# Fitting a nanobody to a DUF7674 protein

A phenylalanine near the end of a helix is the landmark of this binding site, with the nanobody's side chains gathered around its ring. It belongs to our target, a DUF7674 domain-containing protein from Gammaproteobacteria. Every structure and binding change below is a computer prediction, not a laboratory observation.

The target sequence: MIDKEDAIKRLVKAYPYYLDELQRSMSSFLGGEGEILWFMMISSALSTAVTNSFTSNNYEFSDALFLEIENLIENGSQEVSDIVCTGFLESMQNQTKLPSRYWAPLLGKRATDFCKAMDDFHGVKTEGLVCYKA

The starting nanobody: EVQLLESGGGLVQPGGSLRLSCAASGRISYINDMAWFRQAPGKERELVSEIYYNGDANYADSVKGRFTISRDNSKNTLYLQMNSLKPEDTAVYYCNALAKVGEHYGAYWGQGTLVTVSS

Structure prediction before any mutation:
């Protein structure tokens, strides 16, 4: 099982722009006693890094990122899988600056399955999700 | 099969309180989010509150400060404490869960429990 510390390391390796965002926003992910806010580090920093890059028409490393997202959903601890899904993926679904058609087609099977279920849960539709065979 | 079973609805006077429960059962690998929705007669179904696995919660503006959502992950059970009830809270309340069943994610609904707030 991949724990949350290892998940951060894997995401940084797969998507260098995530490291840039973490370094730029480090104080935002420290609590009042200096503790690390793990959920925010994945939900906020990663979605911001992807959004900023894609808004600038920069898709470098996106394949590696979304491959690692698939790996984390499959092989992560329950906490890691939850943060990736309800943290990162749900944050991308709720972003108003970047239409989902730019990132949704890049999702693998497990991430797509989650986003479709989240759409059903909220009664909305994420445009651009790929149809995978059951 | 996955089943969500609501309980705790009933008739209550304005200003009163009720506590709703929703027990999830079946072959569930993991429950990500849980929520309460409600539907009043002639109205569209609306989100009342949702809660993540870690306990973080969101509320519709109309219920903030009066309703409290919670969950017990060891029992796969969702709760809604409803205080200071008003006639406009009258509705069928539905439990909703975003869960992983086997290898797939899905959204699952209960059959609902009626809450009536009336003198």
């Amino acid at each position: 099982m991949i724990d949350k510390e290892d998940a951060i390391k894997r995401l940084v390796k797969a998507y260098p722009y995530y490291l840039d965002e973490l370094q730029r926003s480090m104080s935002s992910f420290l609590g009042g006693e200096g503790e690390i806010l793990w959920f925010m580090m994945i939900s906020s920093a990663l979605s911001t890094a992807v959004t900023n890059s894609f808004t600038s028409n920069n898709y470098e490393f996106s394949d590696a990122l979304f491959l690692e997202i698939e790996n984390l959903i499959e092989n992560g601890s329950q906490e890691v899988s939850d943060i990736v899904c309800t943290g990162f993926l749900e944050s991308m679904q709720n972003q108003t600056k970047l239409p989902s058609r730019y990132w949704a087609p890049l999702l693998g099977k497990r991430a797509t399955d989650f986003c479709k279920a989240m759409d059903d849960f909220h009664g909305v539709k994420t445009e651009g999700l790929v149809c995978y065979k059951a | 099969e996955v089943q969500l079973l609501e309980s705790g609805g009933g008739l209550v006077q304005p200003g009163g309180s009720l506590r709703l429960s929703c027990a999830a059962s079946g072959r569930i690998s993991y429950i990500n989010d849980m929520a309460w929705f409600r539907q009043a007669p002639g109205k569209e179904r609306e989100l009342v509150s949702e809660i993540y696995y870690n306990g973080d919660a969101n509320y519709a503006d109309s219920v903030k400060g009066r309703f409290t959502i919670s969950r017990d992950n060891s029992k796969n059970t969702l709760y809604l404490q409803m205080n200071s009830l008003k006639p406009e809270d009258t509705a069928v309340y539905y439990c909703n869960a975003l869960a992983k069943v086997g290898e797939h994610y899905g959204a699952y609904w209960g059959q609902g429990t009626l809450v009536t707030v009336s003198s």

Numbering runs sequentially along each chain rather than following an antibody scheme. The landmark is target Phe121, which neighbors a hydrophobic patch of Phe114, Ala117 and Met118. The helical site also carries acidic residues, including Asp82 and Glu90. Each round changes the nanobody and compares the result with the parent sequence, the best design so far.

## Round 1: Y30E, E50L and N54E

Problem: What happens with Y30E in CDR1, plus E50L and N54E in CDR2?

Solution: Computed binding goes down sharply, and no reliable pose emerges. In the parent, Tyr30 rests against target Gln78 and Asp82, hydrogen bonding to the latter, while Glu50 bonds to target His122. Asn54 has no lasting contact. The new glutamates may be repelled by this acidic surface, and leucine cannot replace the His122 bond, but these effects cannot be separated.

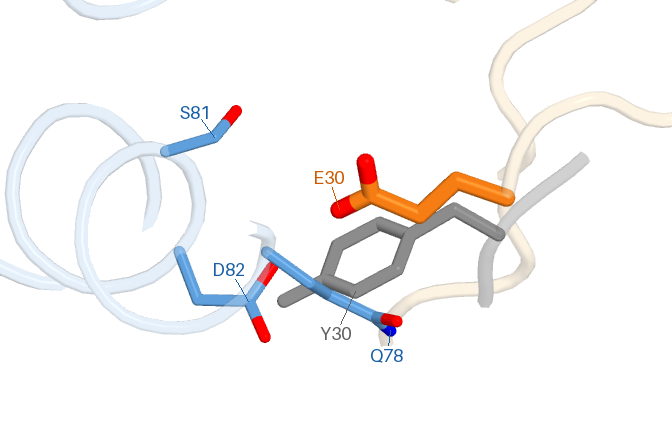
Y30E beside Gln78, Ser81 and Asp82, with the old side chain gray, the new one orange and target residues blue. These views use one predicted model apiece and draw its polar contacts as dashes; some don't hold up in repeat predictions, and the text doesn't count them.

## Round 2: Y30N and N96L

Problem: How does Y30N fare alongside N96L in CDR3?

Solution: The pair sends computed binding far down, leaving the pose uncertain. Asparagine probably lacks the reach and surface of Tyr30 against target Gln78 and Asp82. Leucine looks a reasonable partner for target Phe121, which Asn96 touches, but its own effect is hidden.

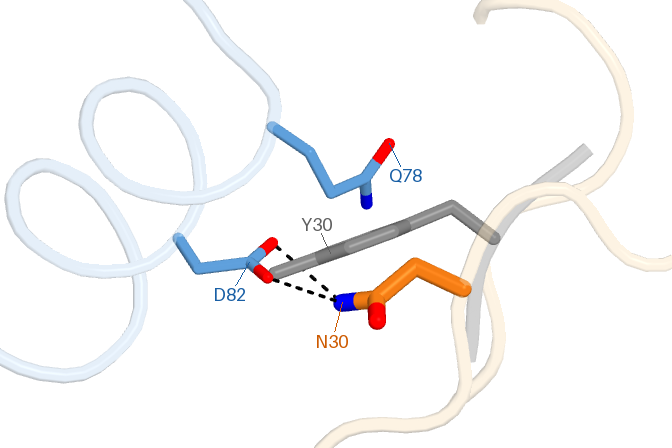
Y30N near target Gln78 and Asp82.

## Round 3: Y30G and A35S

Problem: What do Y30G and A35S, both in CDR1, do?

Solution: Computed binding drops steeply, with no dependable placement of the nanobody. Glycine removes the side chain that meets target Gln78 and Asp82. Serine adds a polar hydroxyl where Ala35 lies against target Phe121. Either could be costly.

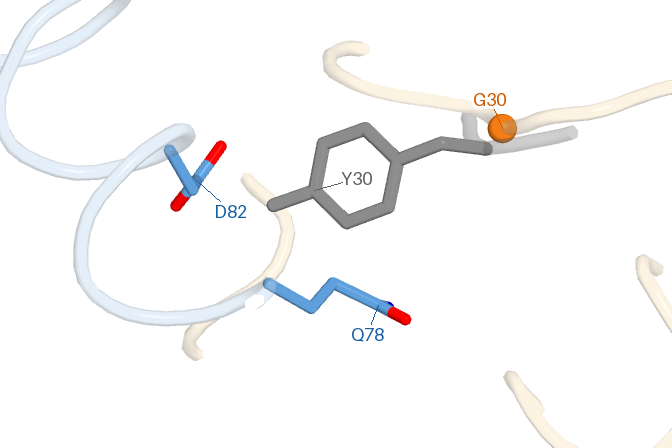
Y30G laid onto the parent's pose, with target Gln78 and Asp82.

## Round 4: Y52N and G106K

Problem: What follows from pairing Y52N in CDR2 with G106K in CDR3?

Solution: Again computed binding goes down heavily, and the pose is unresolved. Tyr52 hydrogen bonds to target Glu90, which the shorter asparagine may not reach. Gly106 only grazes target Ala117, but a lysine there could crowd the interface or reshape the loop.

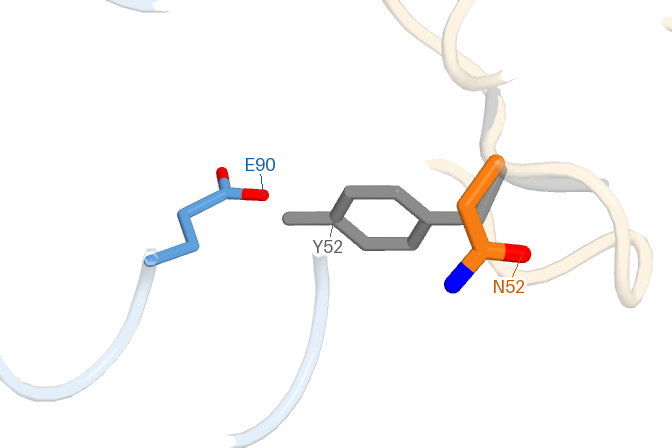
Y52N superimposed on the parent's pose near target Glu90.

## Round 5: Y52K

Problem: What does Y52K do alone?

Solution: Computed binding goes up. Where tyrosine offers a hydrogen bond to target Glu90, Lys52 forms a salt bridge. It also lies against target Phe39 and bonds to the backbone of target Thr86, while the nanobody's Asn96 gains a bond to the Phe121 backbone.

The nanobody's own Asp33 and Glu50 both sit near Glu90, so a positive charge plausibly eases the repulsion among these acids. Y52K joins the parent sequence.

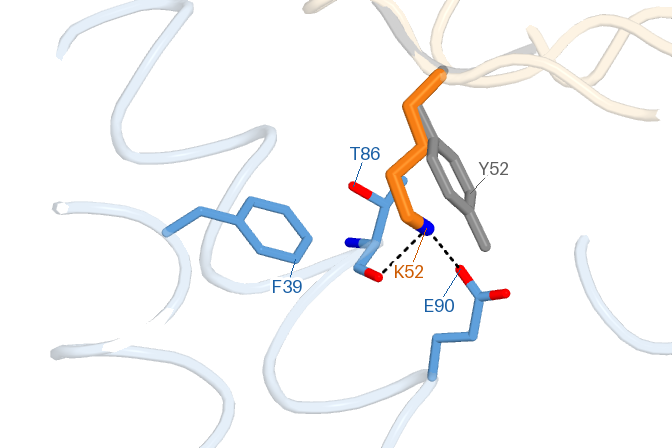
Y52K with target Phe39, Thr86 and Glu90.

## Round 6: N32K and A97L

Problem: How does the new parent respond to N32K in CDR1 and A97L in CDR3?

Solution: Computed binding falls a long way, and no convincing pose remains. Asn32 hydrogen bonds to target Asp82 and touches Thr86, whereas Ala97 merely brushes target Phe121. Lysine might seem suited to Asp82, but either larger side chain could fit poorly. The contacts leave the cause open.

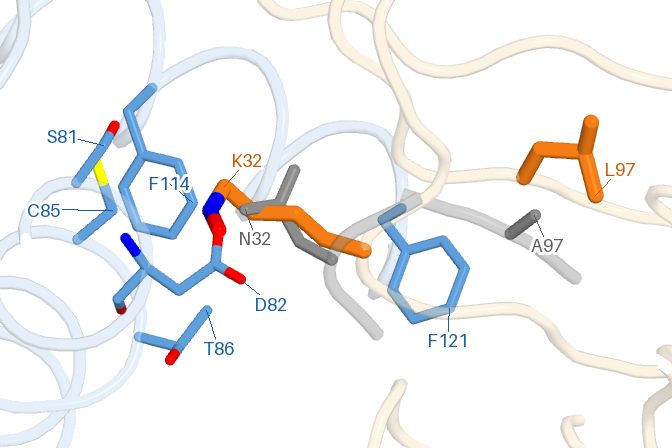
N32K and A97L among target Asp82, Thr86, Phe114 and Phe121.

## Round 7: Y105W

Problem: What is the effect of Y105W in CDR3?

Solution: This single substitution takes computed binding sharply down. Tyr105 sits against target Cys85 and Phe114, hydrogen bonds to Ser81 and makes a backbone bond to Asp113. Trp105 keeps only the Phe114 contact. The nanobody's His104 picks up a bond to Asp113, but Lys52 loses touch with target Phe39 and Thr86. The larger ring probably shifts the whole binder.

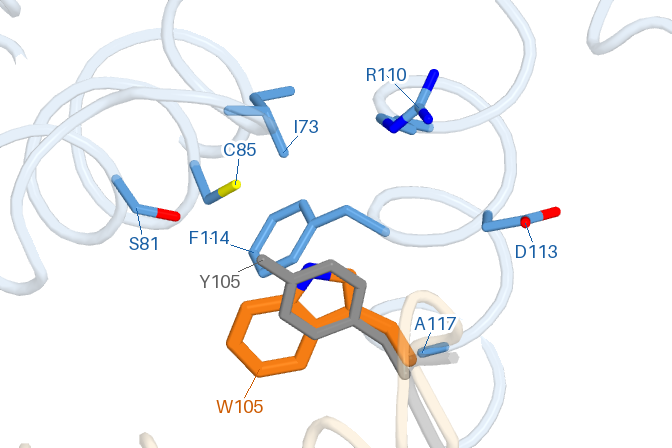
Y105W with target Ser81, Cys85, Asp113 and Phe114.

## Round 8: N32F and K52Y

Problem: What if N32F comes with K52Y, restoring the original tyrosine?

Solution: Computed binding goes down. Phe32 trades a hydrogen bond to target Asp82 for packing against Asp82 and Phe114, while still touching Thr86. Tyr52 bonds to and leans on target Glu90, but the salt bridge and the Phe39 and Thr86 contacts vanish. The nanobody's Tyr105 also loses its bond to target Ser81. Given round 5, removing lysine is a likely cause, so Phe32 itself may be harmless.

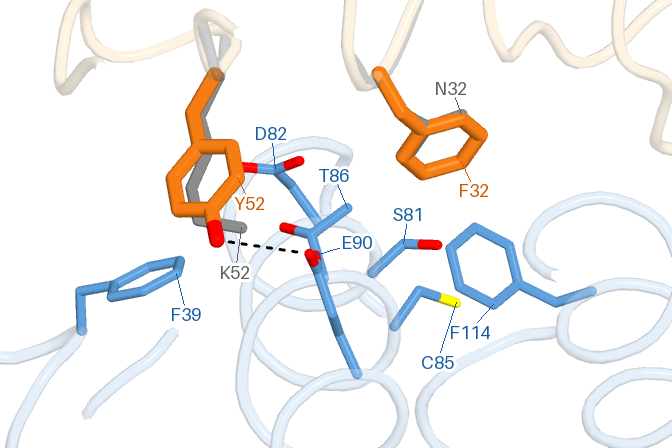
N32F and K52Y near target Phe39, Asp82, Thr86, Glu90 and Phe114.

## Round 9: N32F, D33I and Y105H

Problem: Where does N32F lead when combined with D33I and Y105H?

Solution: The result is a large fall in computed binding, without a trustworthy pose. Replacing Asp33 removes a negative charge near target Glu90, but puts a branched side chain against Phe121. Histidine is smaller and more polar than Tyr105 and may cover target Phe114 less well. With Asn32 also replaced, no single substitution can be blamed.

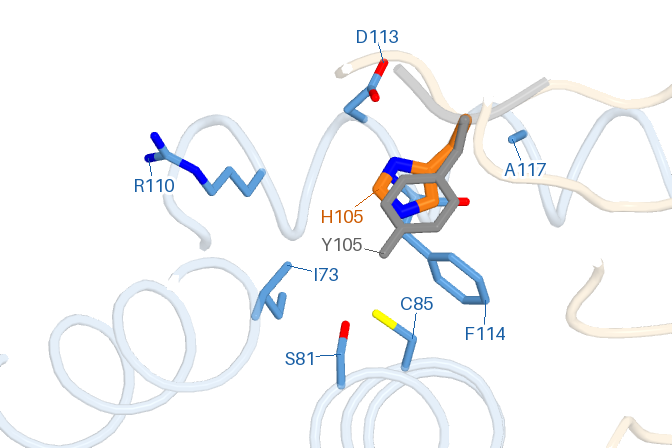
Y105H placed on the parent's pose, with target Ser81, Cys85, Asp113 and Phe114.

## Round 10: L98D and Y105W

Problem: How do L98D and Y105W behave together in CDR3?

Solution: Down goes computed binding, by a wide margin, and the model cannot settle on a pose. Leu98 nestles among target Phe114, Ala117, Met118 and Phe121, where burying an aspartate should be expensive. However, Y105W is damaging alone, so this round does not isolate that cost.

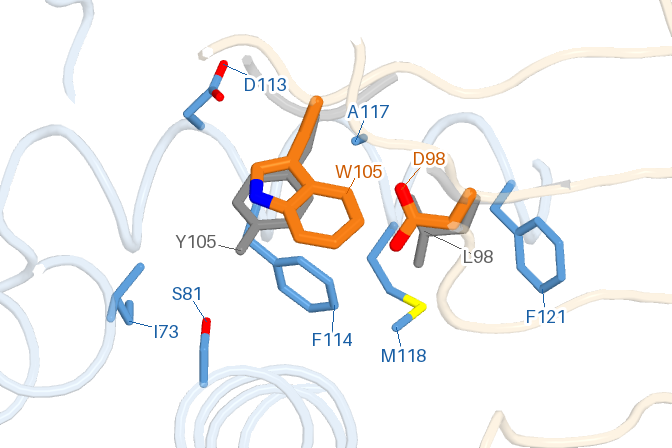
Y105W and L98D overlaid on the parent's pose, with target Asp113, Phe114, Ala117, Met118 and Phe121.

## Round 11: Y30I, N32D and A97P

Problem: What comes of Y30I and N32D in CDR1 with A97P in CDR3?

Solution: Computed binding plunges, and the pose is again uncertain. Isoleucine removes the Tyr30 ring from target Gln78 and Asp82. Asp32 would put a negative charge where asparagine bonds to that same Asp82. Proline, near target Phe121, may also strain the base of CDR3.

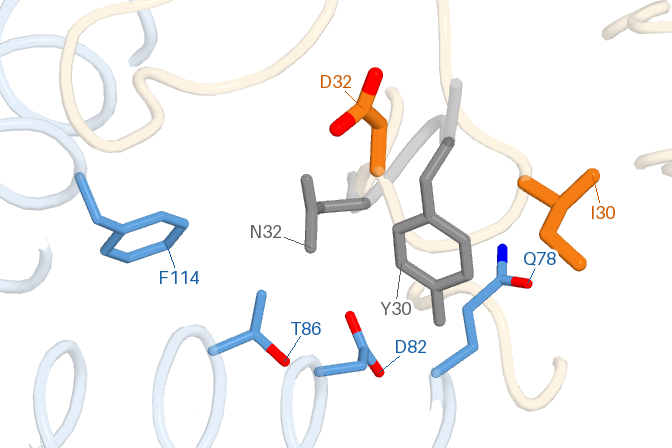
Y30I and N32D mapped onto the parent's pose beside target Gln78, Asp82, Thr86 and Phe114.

## Round 12: Y30R

Problem: What does Y30R do by itself?

Solution: Computed binding goes down substantially. Like tyrosine, Arg30 lies against target Gln78 and Asp82, and it adds a salt bridge to Asp82. Elsewhere, the nanobody's Tyr105 loses its bond to target Ser81. These contacts hardly explain so large a drop, though the rigid tyrosine ring may supply a shape that arginine cannot.

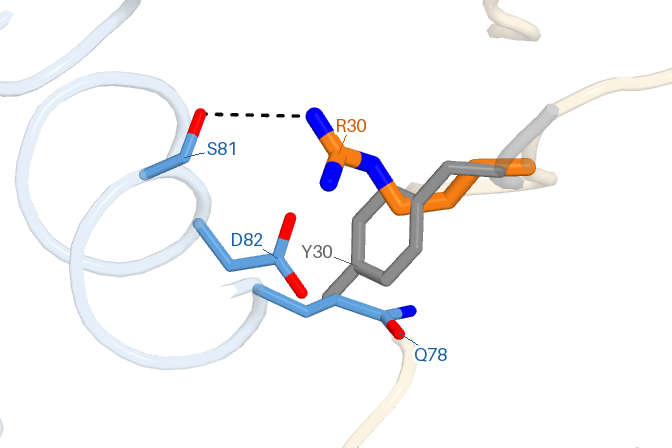
Y30R beside target Gln78, Ser81 and Asp82.

## Round 13: N32Y, Y53S and Y105F

Problem: What happens with one substitution in each loop: N32Y, Y53S and Y105F?

Solution: Together they send computed binding up. Tyr32 gives up asparagine's bond to target Asp82 but bonds to Gln78 and spreads across Asp82, Thr86 and Phe114. Ser53 hydrogen bonds to Asp82, which Tyr53 only skims. Phe105 rests on target Asp113 and Phe114, without tyrosine's hydrogen bonds or its Cys85 contact.

Broader packing and a new partner for Asp82 may outweigh those losses, though the credit is shared. All three enter the parent sequence.

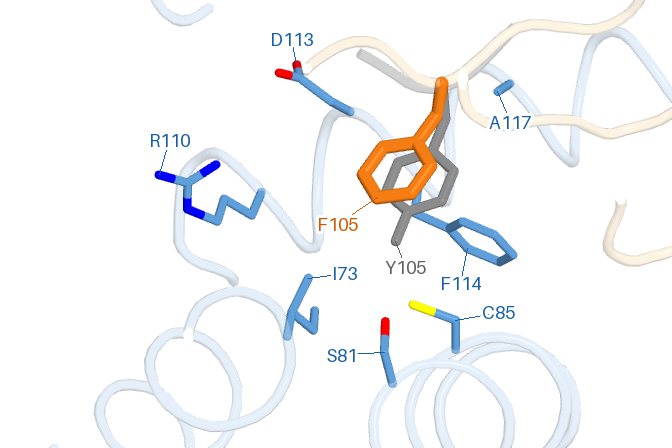
Y105F with target Ser81, Cys85, Asp113 and Phe114.

## Round 14: K100R and E103R

Problem: How do K100R and E103R in CDR3 change things?

Solution: Computed binding rises. Neither old residue has a lasting contact in this parent, although Glu103 pairs with target Arg110 in the starting design. Arg100 now hydrogen bonds to target Gln78. Arg103 forms a salt bridge with target Glu74 and a backbone bond to Arg110, which the nanobody's Phe105 now touches too. These gains apparently offset the repulsion between Arg103 and Arg110. Both substitutions carry forward.

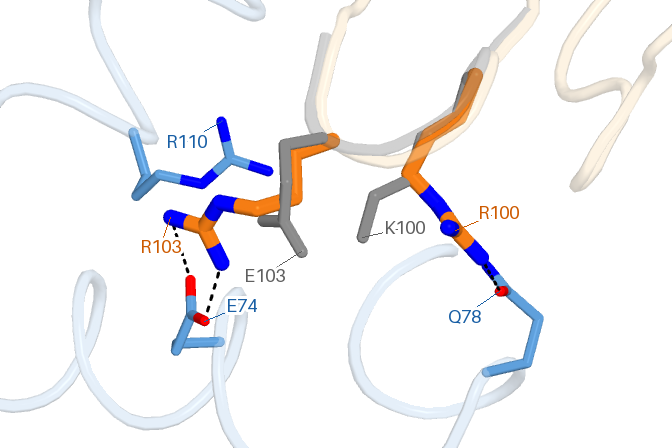
E103R and K100R with target Glu74, Gln78 and Arg110.

## Round 15: Y30T, N54F and N96M

Problem: What is the effect of combining Y30T, N54F and N96M?

Solution: Computed binding goes down. Phe54 packs against target Phe39, Glu79, Asp82 and Ile83, where asparagine only grazes Phe39. But Thr30 keeps just Gln78, losing Asp82, and Met96 touches target Phe121 without bonding to its backbone.

The nanobody's Lys52 also loses Phe39 and Thr86, Ser53 loses Asp82, and Arg100 approaches the like-charged target Arg110. The added packing seems to come at the expense of established contacts.

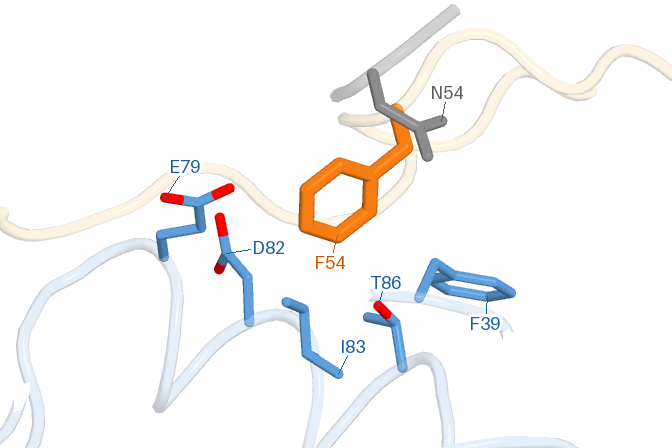
N54F among target Phe39, Glu79, Asp82, Ile83 and Thr86.

## What this target wants

The best design comes from round 14 and carries N32Y, Y52K, Y53S, K100R, E103R and Y105F. Its computed binding is far above the starting nanobody's, and its interface is predicted with confidence.

Its sequence: EVQLLESGGGLVQPGGSLRLSCAASGRISYIYDMAWFRQAPGKERELVSEIKSNGDANYADSVKGRFTISRDNSKNTLYLQMNSLKPEDTAVYYCNALARVGRHFGAYWGQGTLVTVSS

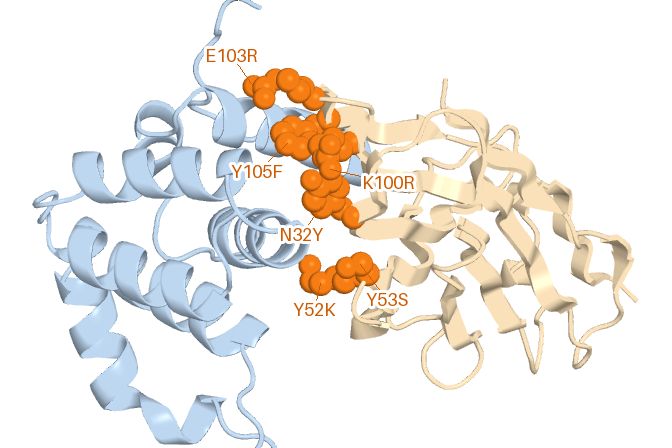
The final complex, with the target pale blue, the nanobody pale orange and side chains changed from the start as orange spheres.

The predictions favor a hydrophobic center. The nanobody's Leu98 covers the patch between target Phe114 and Phe121, with small Ala35 and Ala107 against Phe121 and Asn96 bonding to its backbone. Aromatic Tyr32 and Phe105 both meet target Phe114.

Around that center, they favor well-placed polar groups. Lys52, facing target Glu90, is the only gain shown in isolation. Tyr30 and Ser53 bond to target Asp82, Glu50 to His122, and Arg100 and Arg103 reach Gln78 and Glu74.

They argue against tryptophan at nanobody position 105 and against replacing Tyr30, since every variant lacking it has lower computed binding. More tentatively, avoid new acids near target Asp82 and charge in the hydrophobic patch. An extra salt bridge or more packing is no guarantee: the favored designs add contacts while keeping Tyr30 and the center in place.